Researcher: A phenylalanine on a helix marks this site on the target, a bacterial AMP-binding enzyme C-terminal domain-containing protein. The binder is a nanobody.

The target sequence is: MIKAGGIWVSPVEVEATLMLHPAVLECGVVGAPDDDGLIKPKAYVVFKEGVTVNEELMTDVKLFVKKTIAPYKFPRWIEQIDELPKTATGKIQRYKLRQIAEAKK

The starting nanobody is: EVQLVESGGGLVQPGGSLRLSCAASGFTFSNYIMSWVRQAPGKGLEWIGRIFYMGFTNYNPSLKSLVTISRDNSKNTLYLQMNSLRAEDTATYYCATEDRTGRGPTYGYWGQGTTVTVSS

Backbone model:
Amino acid sequence: MIKAGGIWVSPVEVEATLMLHPAVLECGVVGAPDDDGLIKPKAYVVFKEGVTVNEELMTDVKLFVKKTIAPYKFPRWIEQIDELPKTATGKIQRYKLRQIAEAKK
Amino acid sequence: EVQLVESGGGLVQPGGSLRLSCAASGFTFSNYIMSWVRQAPGKGLEWIGRIFYMGFTNYNPSLKSLVTISRDNSKNTLYLQMNSLRAEDTATYYCATEDRTGRGPTYGYWGQGTTVTVSS
């Protein structure tokens, strides 16, 4: 769970919403601090093979999520990533995603 | 009042091309995922594809090579380009809105349709 603006946000619910967009192969959602130090959801998205990733696609994905999910659950950032960190059994390692998000500050 | 008005249908020879238009009014067109659906005489509805807010498209795999969907949000107009038309493409073609999740046009607004006949 991610606490954003005093409200709990489920990373799994945000991930499920992103997965409804047909261009999205997989994604991972973690909490990351904004410029004021407040924790907000940040989404990392892996796109399907053959999809051209550009500003227009990213805008379509952001609008799709914004119109599909409750406003307080909308991720502050949605970024493309080439691959998600995973365990040997294929589970997403969200702590490694949090490390990536912290490093890019 | 919501209106979707298809146009551009008519008679076309096999192997020909045709561009259909759908003029939208009475709602904020750019806020809707839009879809094309067709119905051949005596057949059920066949979904052709959809187009997202800024132009990302998702097509019926069996039709993907024959069709291109586009939109012009500044003109509130949706388009369907069809190429290499065959007799089996004879149908009434409808434009429709989809819900916010893009899961099909079943509960959306629909136009009256435009008829395309592919025949010698």
């Amino acid at each position: 769970m991610i606490k954003a603006g005093g409200i709990w946000v489920s990373p799994v619910e945000v991930e499920a919403t992103l997965m409804l967009h047909p261009a999205v192969l997989e994604c991972g959602v973690v909490g990351a601090p904004d410029d004021d130090g407040l924790i907000k959801p940040k989404a990392y998205v892996v796109f399907k093979e053959g999809v051209t990733v550009n500003e227009e696609l990213m805008t379509d994905v952001k609008l799709f999520v914004k119109k599909t999910i409750a406003p307080y659950k909308f991720p502050r950032w949605i970024e493309q990533i080439d691959e998600l960190p995973k365990t040997a059994t294929g589970k997403i390692q969200r702590y490694k995603l949090r490390q990536i998000a912290e490093a890019k500050k | 009042e919501v209106q979707l008005v298809e146009s551009g249908g008519g008679l076309v020879q096999p192997g020909g091309s045709l561009r259909l238009s759908c003029a939208a009014s009475g709602f904020t067109f750019s806020n809707y995922i839009m879809s094309w659906v067709r119905q051949a005489p005596g057949k059920g509805l066949e979904w052709i594809g959809r187009i997202f807010y800024m132009g990302f498209t998702n097509y019926n795999p069996s039709l993907k090579s024959l069709v291109t969907i586009s939109r012009d949000n500044s003109k509130n107009t949706l388009y369907l380009q069809m190429n290499s038309l065959r007799a089996e493409d004879t149908a009434t073609y409808y434009c429709a809105t989809e819900d916010r999740t893009g899961r099909g046009p079943t509960y959306g607004y629909w136009g009256q349709g435009t008829t395309v006949t592919v025949s010698s």

How do they meet?

Modeller: Every structure and binding change here is computed, with nothing measured at the bench. Numbering runs sequentially along each chain, without an antibody scheme. That phenylalanine, target Phe64, touches binder Ile33 in CDR1 and Phe52 and Tyr53 in CDR2. The backbone of binder residues 53 to 56 hydrogen-bonds to target Asp60.

Researcher: All mutations are in the binder. Tell me whether tyrosine in place of Phe56, with asparagine in place of Thr101, gains or loses affinity.

Modeller: It loses predicted affinity, so the start remains the incumbent. Phe56 in CDR2 rests against target His21, Pro22, Ala23, Leu57 and Asp60, while Thr101 in CDR3 grazes Phe64. The variant has no reliable placement. An added hydroxyl may suit that partly nonpolar patch poorly, but either mutation could be responsible.

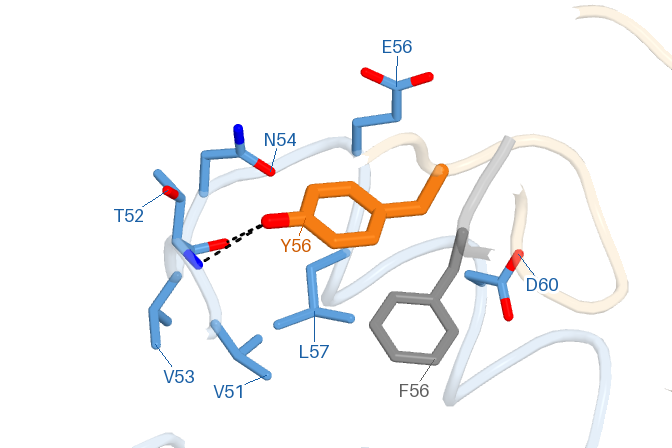
Tyrosine in place of Phe56, with the old side chain gray, the new one orange and target residues, including Glu56, Leu57 and Asp60, blue. Throughout, dashed lines are the polar contacts of just the one model drawn; the text counts only contacts that most of the models share.

Researcher: True or false: with isoleucine in place of Phe52, the nanobody binds less tightly than the incumbent.

Modeller: True, it is predicted to bind less tightly. Phe52 spans target His21, Pro22 and Phe64, whereas the variant's position is uncertain. Isoleucine is also hydrophobic, but probably cannot bridge loop and helix as a flat ring does.

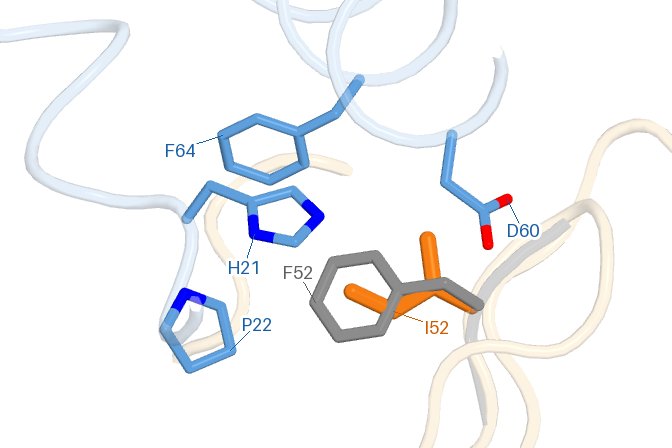
Isoleucine in place of Phe52, overlaid on the earlier pose beside target His21, Pro22 and Phe64.

Researcher: True or false: aspartate in place of Tyr53 would boost affinity.

Modeller: False; computed affinity goes down. Tyr53 lies against target Leu63, Phe64 and Lys67, and with aspartate no dependable pose emerges. Losing the ring and bringing a negative charge near target Asp60 are both plausible costs.

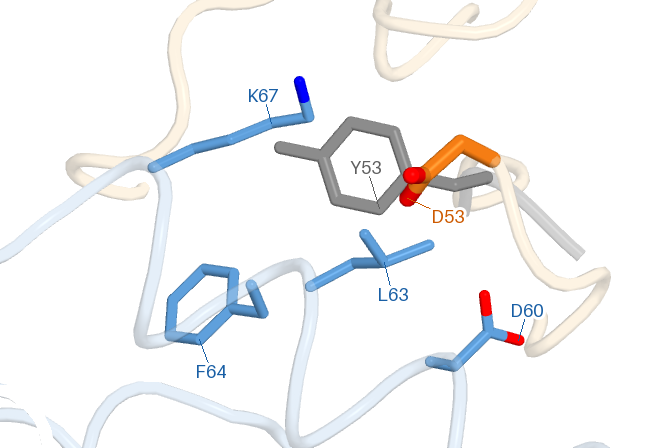
Aspartate in place of Tyr53, overlaid on the earlier pose beside target Asp60, Leu63, Phe64 and Lys67.

Researcher: Rank leucine in place of Gly102 against the incumbent: which binds more strongly?

Modeller: The variant is predicted to be far stronger and becomes the incumbent. Gly102 in CDR3 has no stable contact, while leucine reaches target Leu20, probably burying nonpolar surface. Binder Arg100 also shifts its hydrogen bond from the backbone of target Lys67 to that of Leu20 and settles against Phe64. Binder Phe52 gains contact with target Asp60.

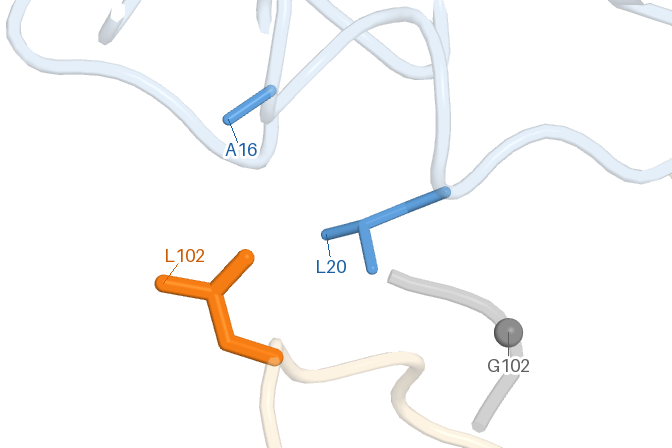
Leucine in place of Gly102 near target Ala16 and Leu20, with the old binder overlaid on the new pose.

Researcher: I'm deciding whether to order glutamine in place of Asn31 with leucine in place of Arg100. Does it bind better or worse?

Modeller: Worse; modelled binding drops. Asn31 in CDR1 hydrogen-bonds to target Lys67, and Arg100 to the backbone of target Leu20. The variant sits differently, with Gln31 brushing target Pro22 and Lys48 and the Leu100 backbone bonding to target Thr52. This round cannot divide the blame.

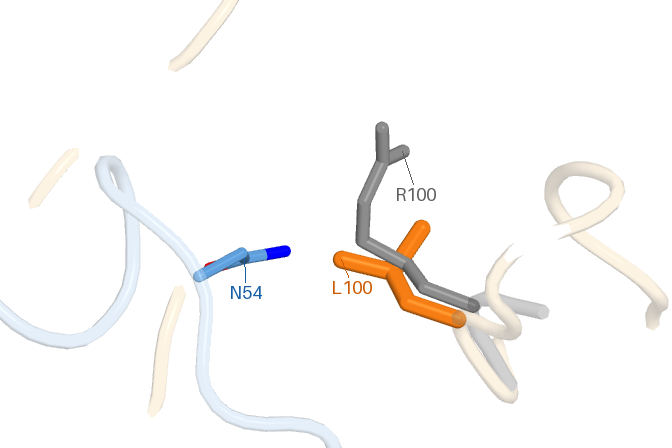
Leucine in place of Arg100 near target Asn54, with the old binder overlaid on the new pose.

Researcher: Should leucine in place of Arg100, on its own, be avoided?

Modeller: Yes, predicted binding drops sharply. Arginine bonds to the backbone of target Leu20 and leans on Phe64; the leucine variant cannot be placed reliably. The lost hydrogen bond may matter, as may the lost positive charge beside binder Asp99.

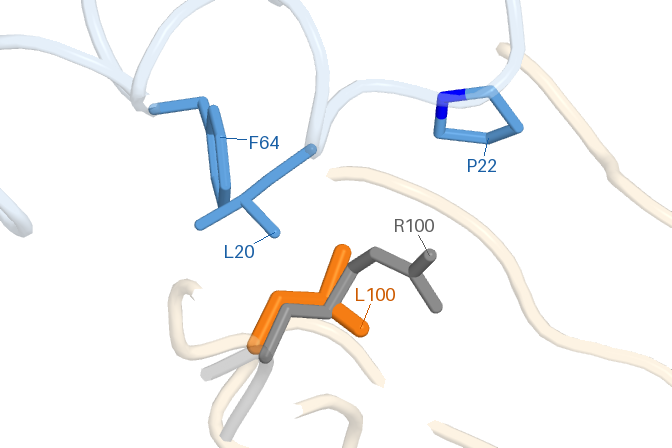
Leucine in place of Arg100, overlaid on the earlier pose beside target Leu20, Pro22 and Phe64.

Researcher: Tell me whether asparagine in place of Asp99, together with leucine in place of Arg100, gains or loses affinity.

Modeller: It gains predicted affinity, and both mutations enter the incumbent. Leu100 gives up arginine's hydrogen bond but still touches target Phe64. Asn99 is the only difference from the previous round, so it makes the leucine workable, although neither it nor Asp99 steadily contacts the target. Perhaps removing arginine alone leaves an unbalanced negative charge in CDR3, which removing both charges avoids.

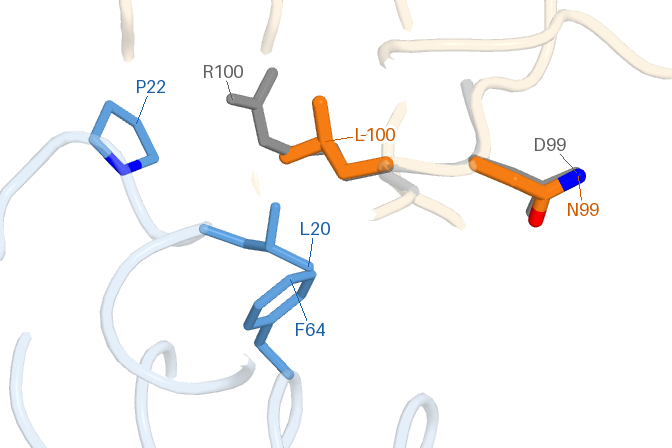
Leucine in place of Arg100 and asparagine in place of Asp99, with target Leu20, Pro22 and Phe64.

Researcher: True or false: lysine in place of Phe52 gives looser binding than the incumbent.

Modeller: True, far looser in the prediction. The ring contacts target His21, Pro22, Asp60 and Phe64, and the lysine variant finds no convincing pose. Any attraction to Asp60 seems unable to repay the lost ring and the cost of burying a charge.

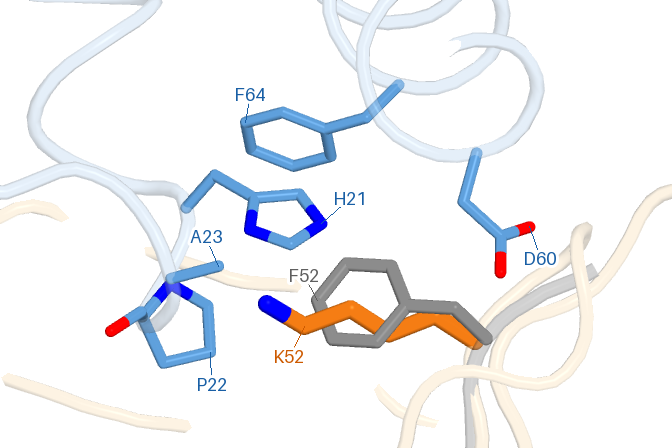
Lysine in place of Phe52, overlaid on the earlier pose beside target His21, Pro22, Asp60 and Phe64.

Researcher: True or false: asparagine in place of Phe52, plus isoleucine in place of Leu102, would raise affinity.

Modeller: False; expected affinity falls steeply. The incumbent has Phe52 between target Pro22 and Phe64, and Leu102 on target Ala16 and Leu20; the variant's placement is unreliable. Losing the ring would fit earlier rounds, but isoleucine's different branching may contribute.

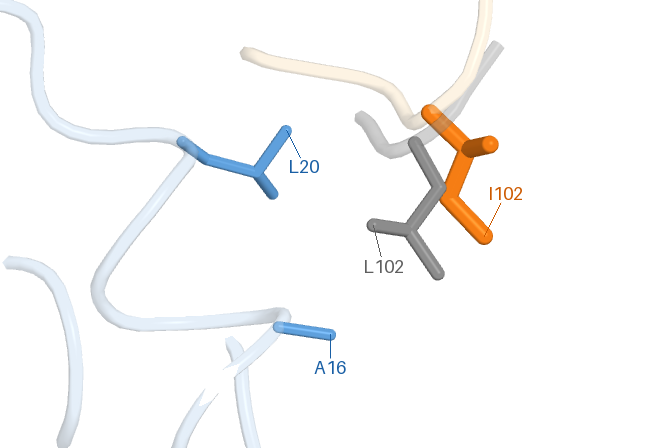
Isoleucine in place of Leu102, overlaid on the earlier pose beside target Ala16 and Leu20.

Researcher: Rank valine in place of Tyr53, with leucine in place of Thr101, against the incumbent.

Modeller: The incumbent is predicted to bind far more strongly. Its Tyr53 covers target Leu63, Phe64 and Lys67, while Thr101 only skims Leu20. The variant yields no trustworthy pose. Valine may be too short to cover that helix face, though its effect is not isolated.

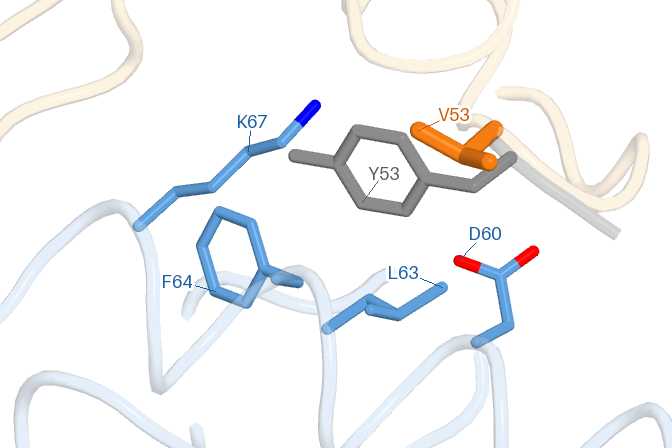
Valine in place of Tyr53, with target Asp60, Leu63, Phe64 and Lys67.

Researcher: If I order tryptophan in place of Tyr53, should I expect better or worse binding?

Modeller: Much worse, by the prediction. Tryptophan keeps the backbone bond to target Asp60 and the contacts with Leu63, Phe64 and Lys67, and also presses on Asp60. However, binder Asn31 loses target Lys67, and binder Ile33 loses Phe64. The larger ring may push CDR1 away.

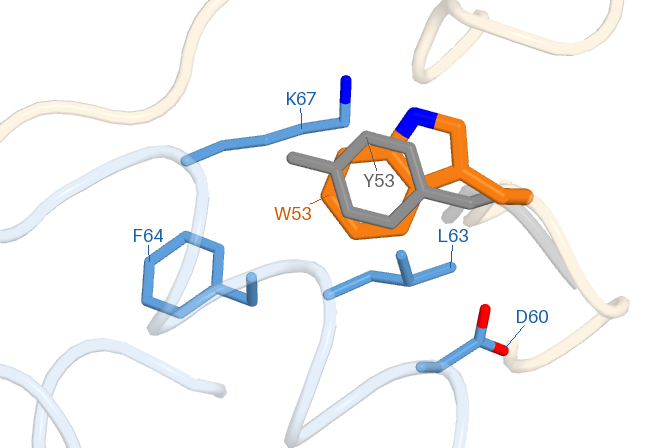
Tryptophan in place of Tyr53, with target Asp60, Leu63, Phe64 and Lys67.

Researcher: Should glutamine in place of Asn31, with glycine in place of Arg103, be avoided?

Modeller: No, the pair boosts predicted binding and is carried forward. Gln31 only grazes target Lys67, without asparagine's hydrogen bond, and position 103 in CDR3 has no steady contact either way. Binder Leu100 gains target Leu20, and Tyr53 trades packing against Lys67 for Asp60. That aspartate loses its contact with binder Phe52 and its bond to the Gly55 backbone. Glycine might let CDR3 settle closer, but neither mutation can be credited alone.

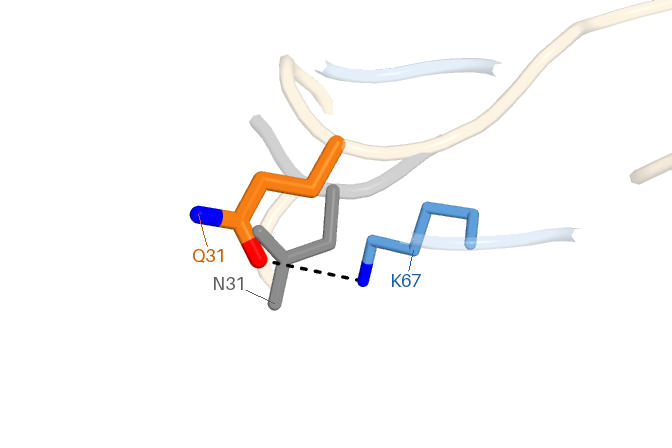
Glutamine in place of Asn31, with target Lys67.

Researcher: Does leucine in place of Ile33, with tryptophan in place of Phe56, gain or lose affinity?

Modeller: Neither; computed affinity is about the same, and the incumbent stays. Leucine touches target Phe64 as isoleucine does. Tryptophan keeps phenylalanine's contacts with target His21, Leu57 and Asp60 and adds target Glu56. Together they seem to do much the same hydrophobic job.

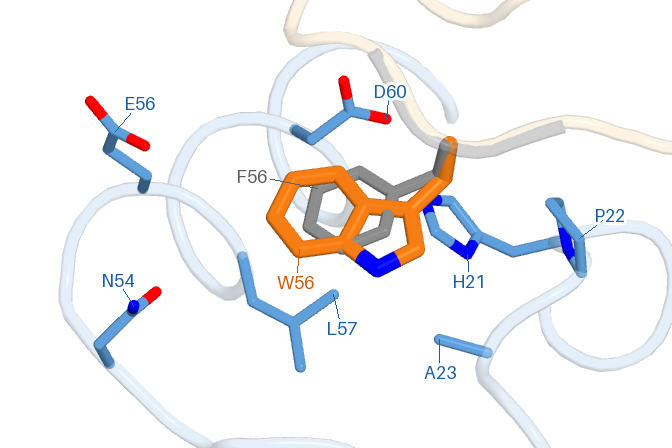
Tryptophan in place of Phe56, with target His21, Glu56, Leu57 and Asp60.

Researcher: True or false: the variant with leucine in place of Phe56 binds less tightly than the incumbent.

Modeller: True, modelled binding weakens. Phenylalanine sits against target His21, Leu57 and Asp60, whereas leucine merely brushes His21, Pro22, Ala23 and Leu57. Binder Met54 loses target Thr59, though the Gln31 backbone gains a bond to target Lys67. Filling this spot appears to take a broad ring.

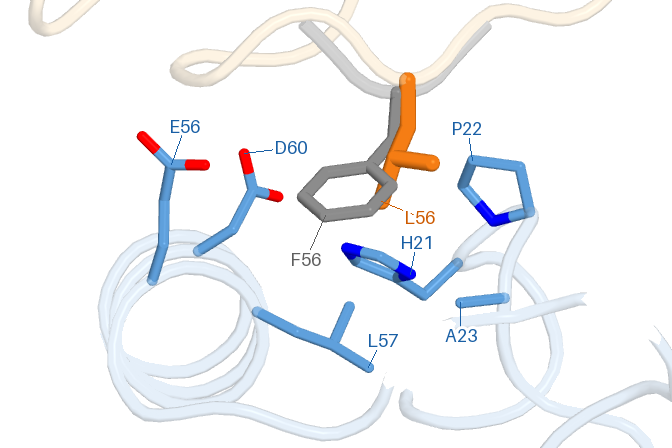
Leucine in place of Phe56, with target His21, Pro22, Ala23 and Leu57.

Researcher: True or false: methionine in place of Tyr53 would boost affinity.

Modeller: False; predicted affinity goes far down. Methionine retains the backbone bond to target Asp60 and touches Leu63 and Phe64, losing only the packing against Asp60. Binder Gln31 adds a backbone bond to target Lys67, and Phe56 reaches target Ala23. These contacts do not explain so large a drop.

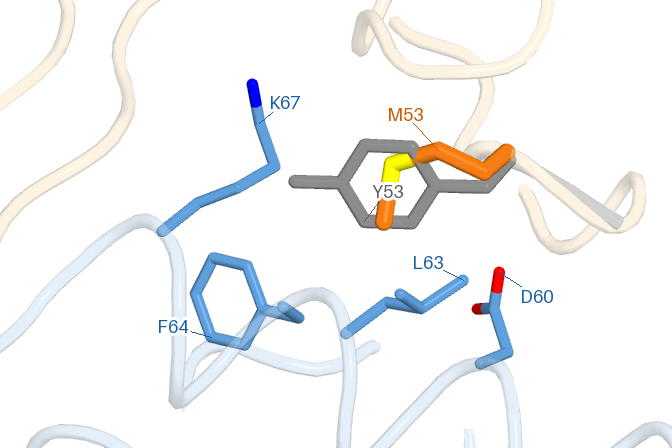
Methionine in place of Tyr53, with target Asp60, Leu63, Phe64 and Lys67.

Researcher: Rank tryptophan in place of Asn58, with phenylalanine in place of Leu102, against the incumbent.

Modeller: The incumbent has the stronger predicted binding. Position 58 in CDR2 touches target Pro22 either way, and Phe102 adds target Thr17 to Ala16 and Leu20. Binder Phe52, Tyr53 and Gly55 revert to their earlier contacts, and Leu100 loses target Leu20. Added bulk at either position may disturb the fit.

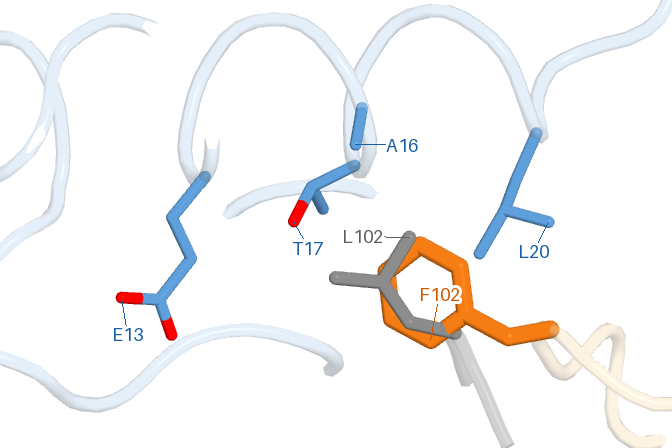
Phenylalanine in place of Leu102, with target Glu13, Ala16, Thr17 and Leu20.

Researcher: I'm considering methionine in place of Ile33 with histidine in place of Phe52. Better or worse?

Modeller: Far worse; modelled binding drops. Both positions leave target Phe64 and rest on Pro22, with His52 also losing His21 and hydrogen-bonding to Asp60. Binder Tyr53 loses its bond to Asp60 and its hold on Leu63 and Phe64, while Phe56 picks up target Pro22, Ala23 and Val51. The pair seems to slide the nanobody off the helix face.

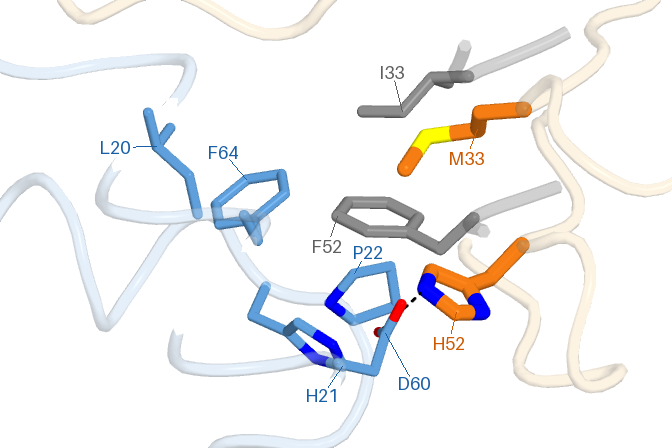
Histidine in place of Phe52 and methionine in place of Ile33, with target Pro22, Asp60 and Phe64.

Researcher: Which design ranks highest overall?

Modeller: The one carrying Gln31, Asn99, Leu100, Leu102 and Gly103, predicted to bind far better than the start.

Its sequence is: EVQLVESGGGLVQPGGSLRLSCAASGFTFSQYIMSWVRQAPGKGLEWIGRIFYMGFTNYNPSLKSLVTISRDNSKNTLYLQMNSLRAEDTATYYCATENLTLGGPTYGYWGQGTTVTVSS

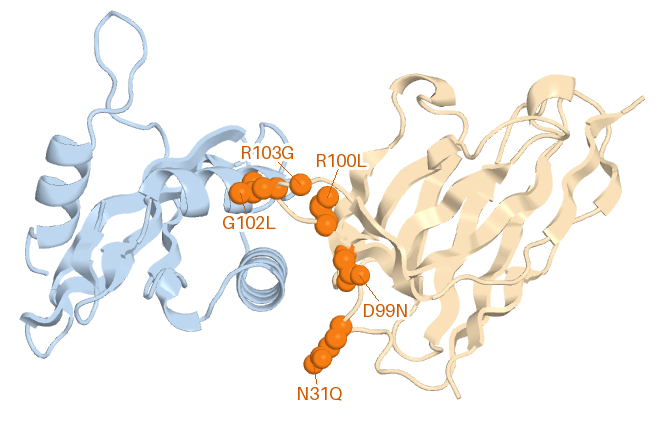
The whole final complex, with the target pale blue, the binder pale orange and side chains that differ from the start as orange spheres.

Researcher: What does this target want from a binder?

Modeller: The predictions favor an aromatic CDR2: Phe52 bridging target His21, Pro22 and Phe64, Tyr53 on target Leu63 and Phe64, and Phe56 against target His21 and Leu57. Tryptophan at 56 is tolerated, at least alongside Leu33. The backbones of binder Tyr53 and Met54 hydrogen-bond to target Asp60, while Ile33 and Asn58 flank the loop on target Phe64 and Pro22.

In CDR3 they favor Leu102 on target Ala16 and Leu20, the clearest single gain, and Leu100 on target Leu20 and Phe64 when accompanied by Asn99. They disfavor replacing binder Phe52 or Tyr53, shrinking Phe56 to leucine, leaving Asp99 beside Leu100, and putting large rings at 58 and 102 together.